Mutating a minibinder against an RRP5 homolog

The starting design is a 93-residue minibinder that lays two helices against a helical patch of protein RRP5 homolog isoform X2, from Eriocheir sinensis.

Target sequence, possibly a single domain: MDFETMLQGSPNSSAVWIQFVSFHLESAEVDKAKAVARRALQVMDAQEEEERLNVWTVLLRLEVLYGGPESVAEAYREALATNDQLKVHLAMAMVYAESENPWRPRGCTSTCPRSSVRS

Starting design: SELEEELAELKKYLKIVKLAIIFIKNFVAYNKEKLKKAKESGDDSDENKEKIEELEELIEQNEKNIEVLKKEKKKVKKEIKEVEEEIEEEEEA

Computed backbone of the complex, before any changes:
Amino acid sequence: MDFETMLQGSPNSSAVWIQFVSFHLESAEVDKAKAVARRALQVMDAQEEEERLNVWTVLLRLEVLYGGPESVAEAYREALATNDQLKVHLAMAMVYAESENPWRPRGCTSTCPRSSVRS
Amino acid sequence: SELEEELAELKKYLKIVKLAIIFIKNFVAYNKEKLKKAKESGDDSDENKEKIEELEELIEQNEKNIEVLKKEKKKVKKEIKEVEEEIEEEEEA
Repeated sequence: MDFETMLQGSPNSSAVWIQFVSFHLESAEVDKAKAVARRALQVMDAQEEEERLNVWTVLLRLEVLYGGPESVAEAYREALATNDQLKVHLAMAMVYAESENPWRPRGCTSTCPRSSVRS
Repeated sequence: SELEEELAELKKYLKIVKLAIIFIKNFVAYNKEKLKKAKESGDDSDENKEKIEELEELIEQNEKNIEVLKKEKKKVKKEIKEVEEEIEEEEEA
């Protein structure tokens, strides 16, 4: 897959950037995936607010999954400074819900047994 | 129906807003504990002073964001009530 050629034609497309990020994640190259997400935020036009937020959401997800509390806090603060704050908070909530946030019982699904966990 | 679909989407959105508030409150509590430790460490270096300032700014910003989301939660609850009333009116007609 030649992502550099695709991005020359569509530098503001979050979908293409996210495919590029996913390519590196499938190869277990987390640092490169983060670098692609960071590069997208440097390249994409500032007025592309929705496209940029999509990339911010991916970056936040990568920090939650593969980073630590300090890198999460830093990315979160950066996102709040450069995007609509409400949308960033909602994105963060969704990322943590997907990652089985510590405030949720581990192993709980849509059919969680009552004897194990309250839902 | 379009109203029932709108209601379902509003209820889903309300759930996400509630989760965001809970998460941010937990994050604030975590960062307040880190701030307390930094202040009680006795470290008066410029590095520790900068860490304290960054934590204070982060906590203040997050607390403001909690209040924004609480207002959003109230707004969404009101919208849900309005849609529920419209559905009831259509069923009675």

On binder helix 1, Tyr13 and Ile16 meet target Leu90, Phe23 and Phe27 share target Tyr76, and Ile24 rests against target His89. On binder helix 2, Gln61 and Asn65 hydrogen-bond to target Gln85 and His89 respectively, while Leu69 touches target Leu86 and His89.

Every structure and outcome here is computed, and none is measured in a lab. Each step mutates the working design, meaning the best binder so far, and is compared with it.

Step 1. Q: Binder Lys34, on helix 1, forms a salt bridge with target Glu70. Can the Lys34 to Glu variant out-bind the starting design? A: Yes, it is predicted to, and the mutation is kept. Glu34 has no lasting contact, but the binder shifts and its Asn65 meets target Leu86. Giving up the charge pair may free the helices to settle better.

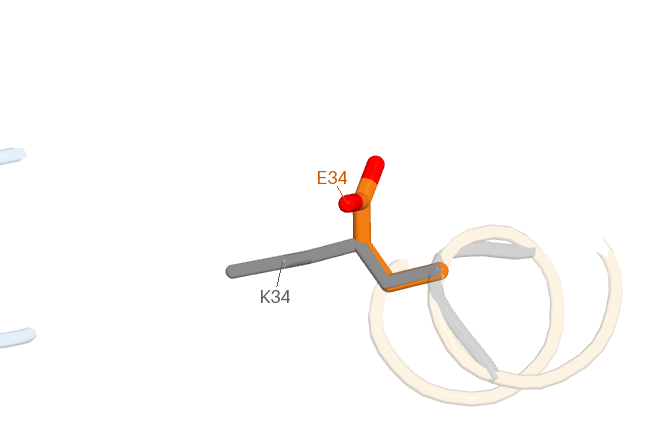
Lys34 to Glu, old side chain gray and new orange, with no target residue (blue in other close-ups) near enough to draw. Here and below, any dashes link polar atoms that lie close in one sampled model; a bond that most other predictions lack is treated as absent in the text.

Step 2. Q: Binder Phe23, on helix 1, now lies against target Met92, Ala93 and Tyr96. Is Phe23 to Leu beneficial, detrimental or neutral? A: Beneficial, by prediction, and it carries forward. Leucine keeps those partners and adds target Tyr76. A smaller, branched side chain probably fits this hydrophobic patch more easily than a rigid ring.

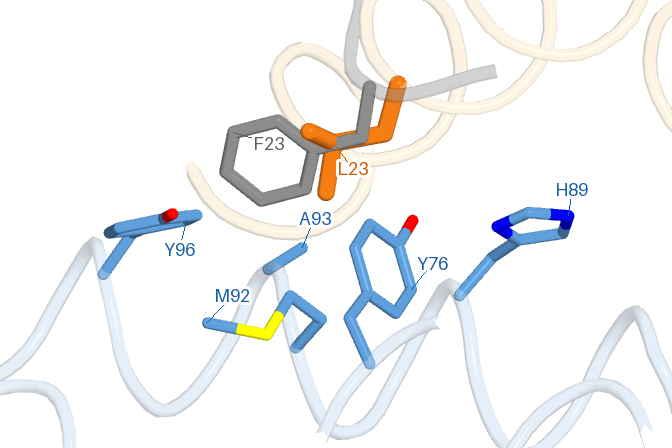
Phe23 to Leu, among target Tyr76, Met92, Ala93 and Tyr96.

Step 3. Q: Binder Ala20, on helix 1, sits against target Leu90. Does Ala20 to Tyr affect binding? A: It seems to: predicted binding weakens sharply, so alanine stays. The variant cannot be placed reliably on the target. Most likely the helices run too close here to admit a phenol ring.

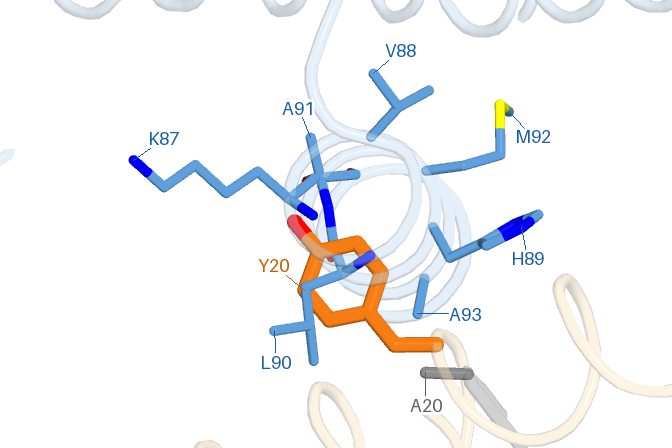
Ala20 to Tyr, overlaid on the earlier pose near target His89, Leu90 and Ala93.

Step 4. Q: Binder Phe27, on helix 1, touches target Leu80 and His89. Can the Phe27 to Thr variant out-bind the working design? A: No, the prediction is a tie, and Phe27 remains. The binder moves, and threonine retains only target His89, which suggests that the large ring is dispensable.

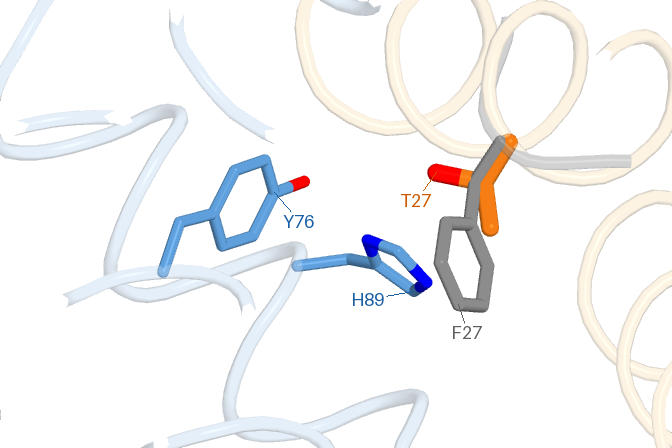
Phe27 to Thr, beside target Tyr76 and His89.

Step 5. Q: On binder helix 2, Leu58 leans on target Gln85 and Asn62 hydrogen-bonds to it. Which label suits Leu58 to Tyr with Asn62 to Gly: beneficial, detrimental or neutral? A: Beneficial, as computed, and both join the working design. Tyr58 lies against target Gln85, while Gly62 has no regular partner. The ring may offer the glutamine a broader surface, or glycine may make room, but neither mutation is tested alone.

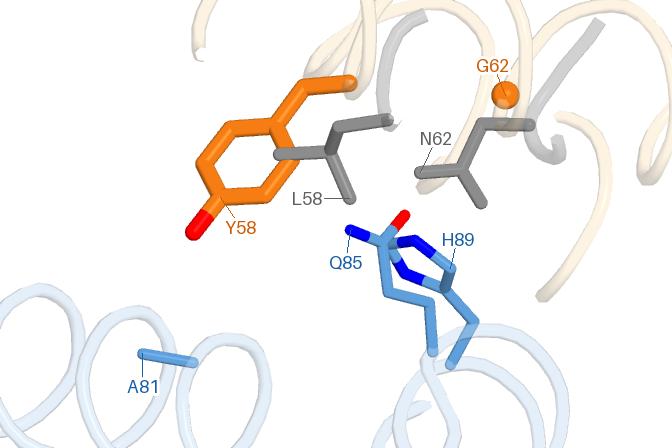
Leu58 to Tyr and Asn62 to Gly, with target Ala81, Gln85 and His89.

Step 6. Q: Binder Ile24 contacts target His89, and binder Gln61 now only grazes target Gln85. Does Ile24 to Ala with Gln61 to Asn affect binding? A: It doesn't appear to in the prediction, and neither is kept. Both contacts persist, and binder Ala20, Leu23 and Phe27 pick up target His89, Tyr76 and Gln85 respectively, perhaps offsetting the lost bulk.

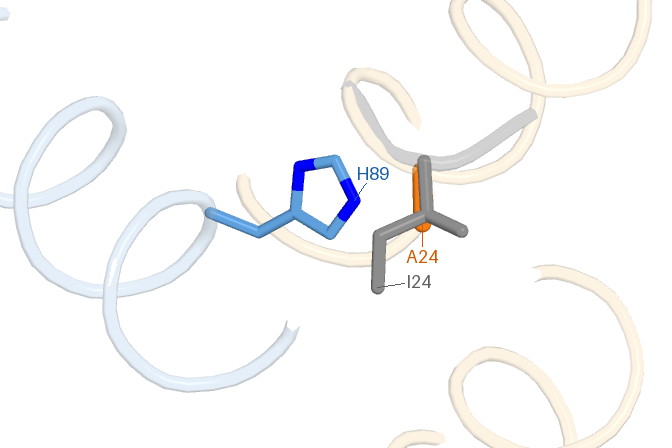
Ile24 to Ala, next to target His89.

Step 7. Q: Binder Ile16, on helix 1, nestles against target Ala93 and Met94. Can the Ile16 to Phe variant out-bind the working design? A: No, it is predicted to fall far short. The ring reaches target Met94 and Ala97, and the binder moves, separating its Phe27, Tyr58 and Asn65 from target His89, Gln85 and Leu86. Extra bulk seems to lever the helices out of place, despite new contacts around target Arg77.

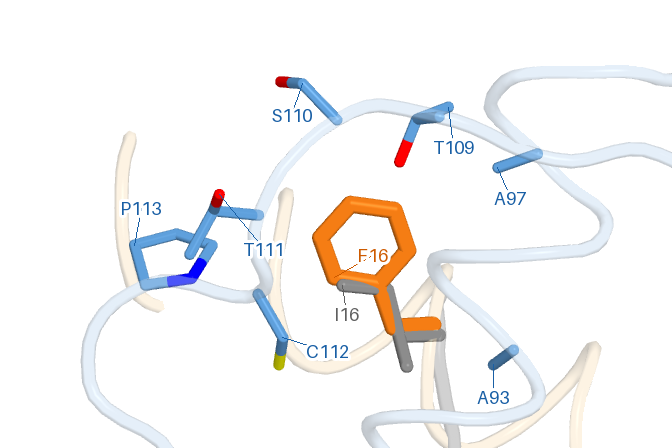
Ile16 to Phe, with target Ala93, Ala97 and Thr109 through Pro113.

Step 8. Q: Binder Ile24 and Phe27 share target His89, and Phe27 also meets target Leu80. Is Ile24 to Ala with Phe27 to Leu beneficial, detrimental or neutral? A: Neutral, as modelled, so the pair is set aside. Ala24 keeps its partner, while Leu27 slides to target Ala73, Tyr76 and Arg77. Gains along binder helix 1 may balance the contacts helix 2 loses.

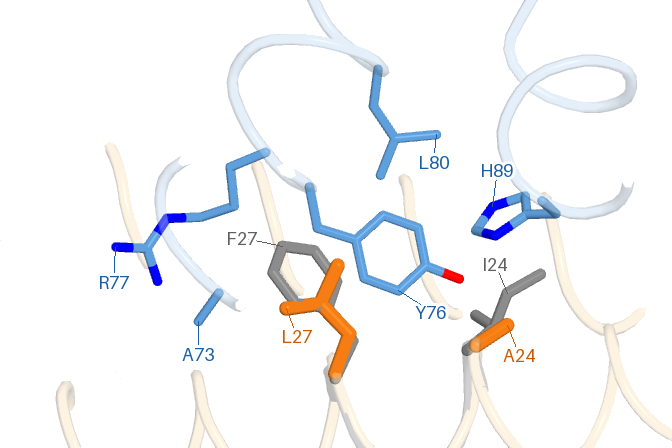
Ile24 to Ala and Phe27 to Leu, among target Ala73, Tyr76, Arg77, Leu80 and His89.

Step 9. Q: Binder Lys37, on helix 1, has no stable target contact, and binder Gln61 brushes target Gln85. Does Lys37 to Glu with Gln61 to Asn affect binding? A: It seems to: computed binding weakens, and both are dropped. The binder shifts, yet neither position gains or loses a partner, so the contacts leave this unexplained.

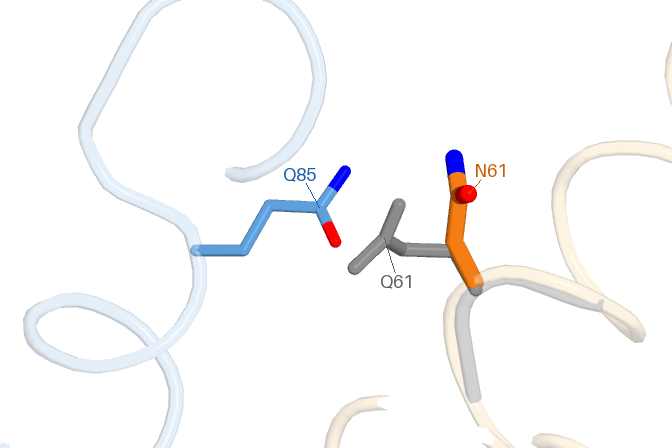
Gln61 to Asn, near target Gln85.

Step 10. Q: Can Lys37 to Glu alone, at that same unengaged binder position, beat the working design? A: No, it ties in the prediction and is not kept. The pose changes, but Glu37 finds no partner. The previous loss therefore seems to involve Asn61, perhaps only in combination, since step 6 tolerates it.

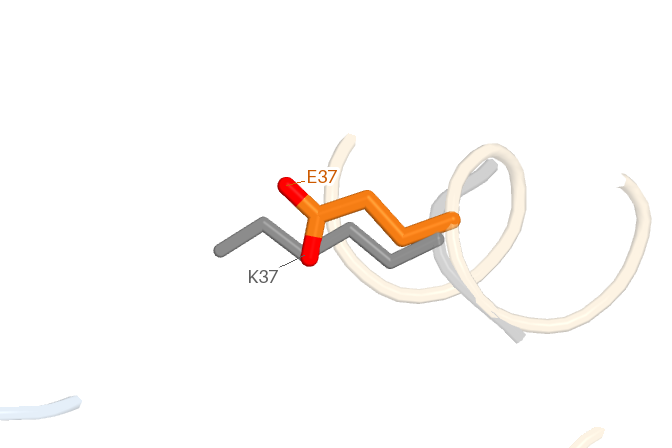
Lys37 to Glu, with no target residue close enough to show.

Step 11. Q: Binder Glu4, early in helix 1, makes no sustained contact with the target. Is Glu4 to His beneficial, detrimental or neutral? A: Neutral, by prediction, and Glu4 stays. Histidine is equally unengaged, which probably explains why removing the negative charge matters so little.

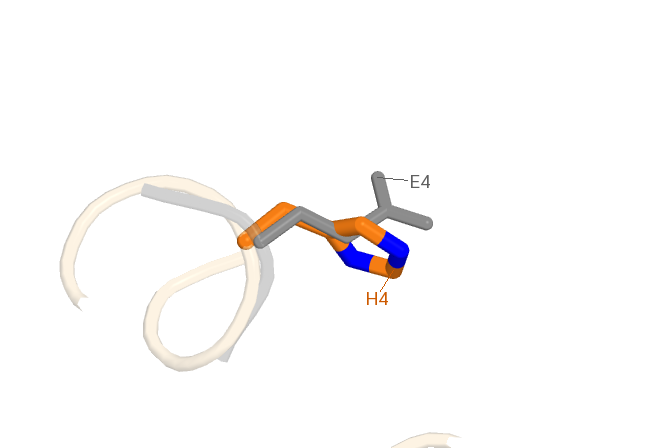
Glu4 to His, with no target residue in drawing range.

Step 12. Q: The methyl group of binder Ala20 still rests on target Leu90. Does Ala20 to Phe affect binding? A: It seems to: modelled binding weakens greatly. The ring touches target Leu86, His89 and Leu90, but the pose shifts, and binder Ile16 and Leu69 lose target Ala93 and Leu86 respectively. As with tyrosine, the likely trouble is size: a residue can gain contacts while prying its neighbours away.

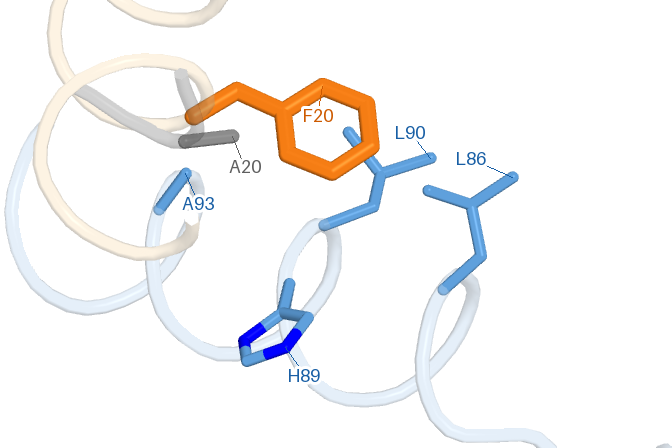
Ala20 to Phe, among target Leu86, His89, Leu90 and Ala93.

Step 13. Q: Return to binder Ile16, against target Ala93 and Met94. Can the Ile16 to Tyr variant out-bind the working design? A: No, its predicted binding falls far short. Tyrosine meets target Met94 and Ala97, and the displaced binder's Phe27 and Tyr58 again leave target His89 and Gln85. Both aromatic rings behave alike, pointing to bulk more than the hydroxyl.

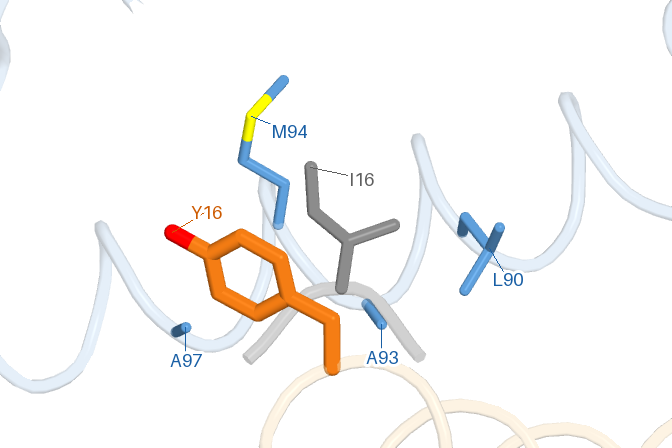
Ile16 to Tyr, with target Leu90, Ala93, Met94 and Ala97.

Step 14. Q: Binder Asn65, on helix 2, presses against target Leu86. Which label fits Asn65 to Gly: beneficial, detrimental or neutral? A: Detrimental, and heavily so in the prediction. Glycine only skims target His89, and as the binder moves, its Ile16, Phe27 and Tyr58 lose target Ala93, His89 and Gln85. The asparagine probably braces the pose, and glycine may also loosen the helix.

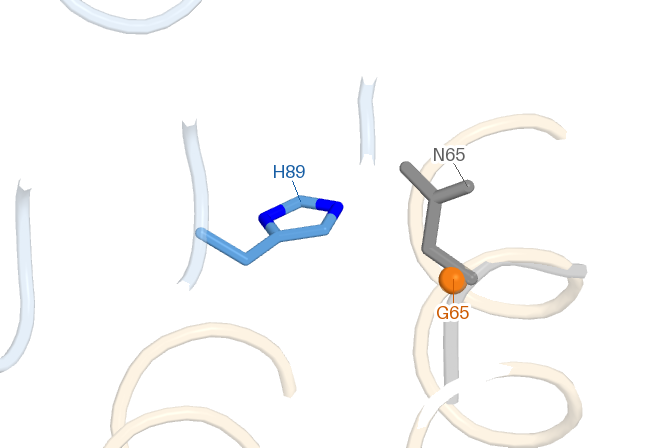
Asn65 to Gly, beside target His89.

Step 15. Q: Binder Leu23 covers target Met92, Ala93 and Tyr96, while binder Gln61 just reaches target Gln85. Does Leu23 to Met with Gln61 to Ala affect binding? A: It seems to: predicted binding weakens. Met23 keeps those partners and adds target Tyr76, and Ala61 remains marginal, so the contacts show no clear cause. Flexible methionine may cost more to hold still, but either mutation could be responsible.

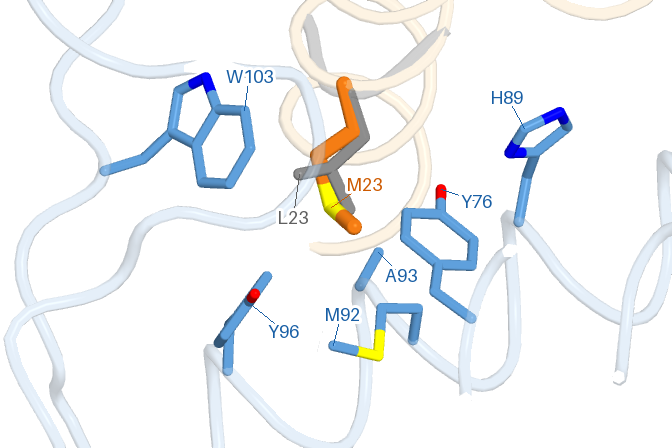
Leu23 to Met, among target Tyr76, Met92, Ala93 and Tyr96.

Step 16. Q: Binder Phe27 still spans target Leu80 and His89. Can the Phe27 to Pro variant out-bind the working design? A: No, it is expected to fall short. Proline has no consistent partner, the pose shifts, and binder Tyr58 leaves target Gln85. Since small threonine is tolerated here, the likelier problem is the backbone: proline lacks the amide hydrogen that a helix uses for hydrogen bonding.

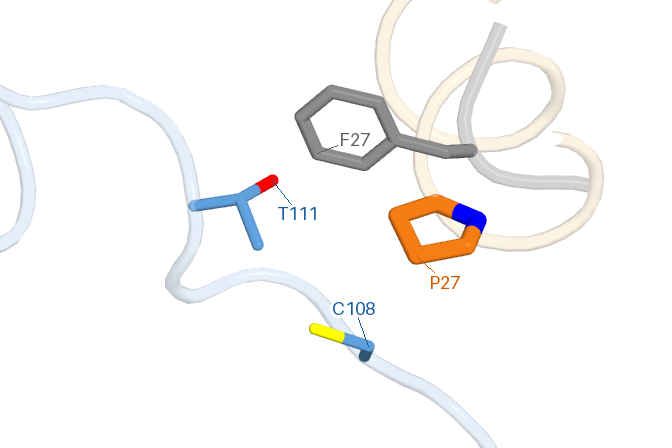
Phe27 to Pro, with target Cys108 and Thr111.

Step 17. Q: On binder helix 1, Leu19 touches target Ala93 and Ala97, and Leu23 touches target Met92, Ala93 and Tyr96. Is Leu19 to Lys with Leu23 to Ile beneficial, detrimental or neutral? A: Strongly detrimental, as computed, and no dependable pose emerges. Burying a charge against two alanines is plausibly costly, though isoleucine's branching near the backbone could also spoil the fit.

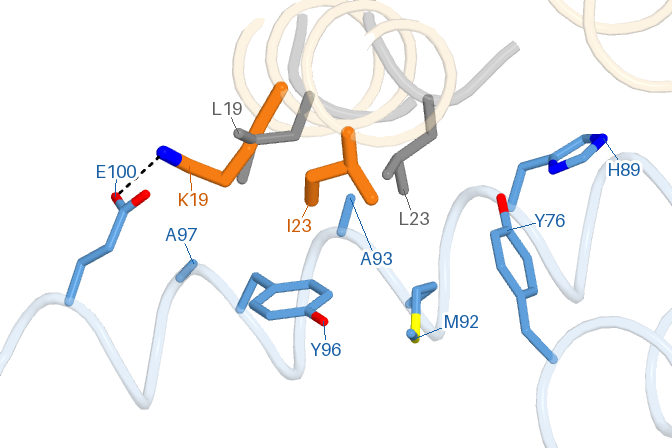
Leu19 to Lys and Leu23 to Ile, near target Met92, Ala93, Tyr96, Ala97 and Glu100.

Step 18. Q: Binder Glu4 has no regular partner, and binder Gln61 lightly touches target Gln85. Does Glu4 to Asp with Gln61 to His affect binding? A: It seems to: predicted binding drops steeply. The binder shifts, but contacts at both positions look as before and offer no explanation. Step 11 makes His61 the likelier cause, without proving it.

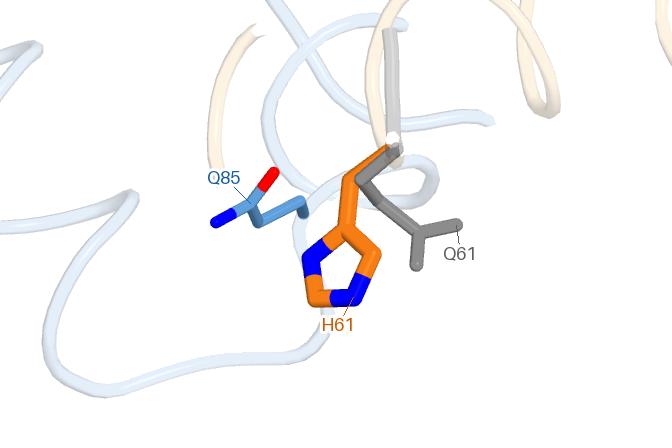
Gln61 to His, next to target Gln85.

Step 19. Q: Binder Glu4 is unengaged, while binder Ile16 holds target Ala93 and Met94. Can Glu4 to Tyr with Ile16 to Asn beat the working design? A: No, the prediction leaves it far behind. Tyr4 finds no partner, and Asn16 only grazes target Leu90, Ala93 and Met94. Binder Ala20 and Phe27 trade their partners for others as the pose changes. A polar amide probably suits this greasy patch poorly, although its effect is not isolated.

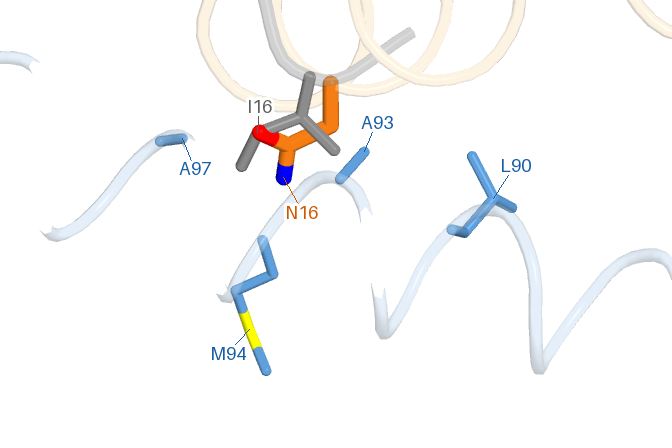
Ile16 to Asn, with target Leu90, Ala93, Met94 and Ala97.

The best design overall comes from step 5 and carries Lys34 to Glu, Phe23 to Leu, Leu58 to Tyr and Asn62 to Gly. It is predicted to bind far better than the start, with a confidently modelled interface.

Final design: SELEEELAELKKYLKIVKLAIILIKNFVAYNKEELKKAKESGDDSDENKEKIEELEEYIEQGEKNIEVLKKEKKKVKKEIKEVEEEIEEEEEA

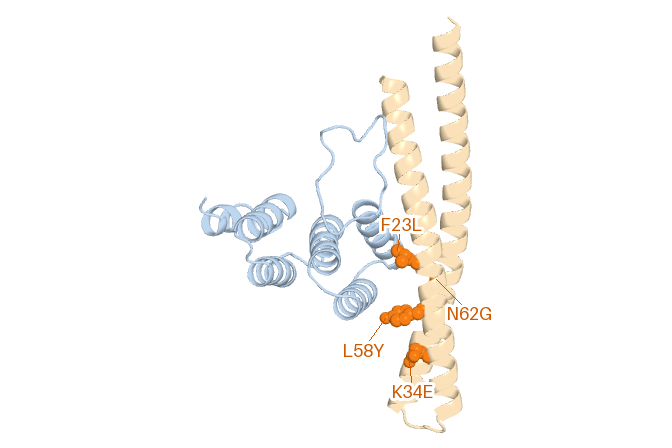
The final complex, target pale blue and binder pale orange, with side chains that differ from the start as orange spheres.

What does this target want from a binder? The predictions favor a compact, aliphatic face on helix 1: Ile16, Leu19 and Leu23 around target Ala93, with a small Ala20 against target Leu90. Binder Ile24 and Phe27 cover target His89 but tolerate smaller replacements. On helix 2, they favor Asn65 and hydrophobic Leu69 against target Leu86, and binder Tyr58, introduced together with Gly62, against target Gln85. At binder position 34, glutamate fares better than the salt-bridging lysine.

The predictions argue against aromatic rings at binder positions 16 and 20, proline at 27 and glycine at 65. Paired mutations also cast doubt, less firmly, on a polar residue at 16, a charge at 19, and replacing Gln61, faint though its contact is.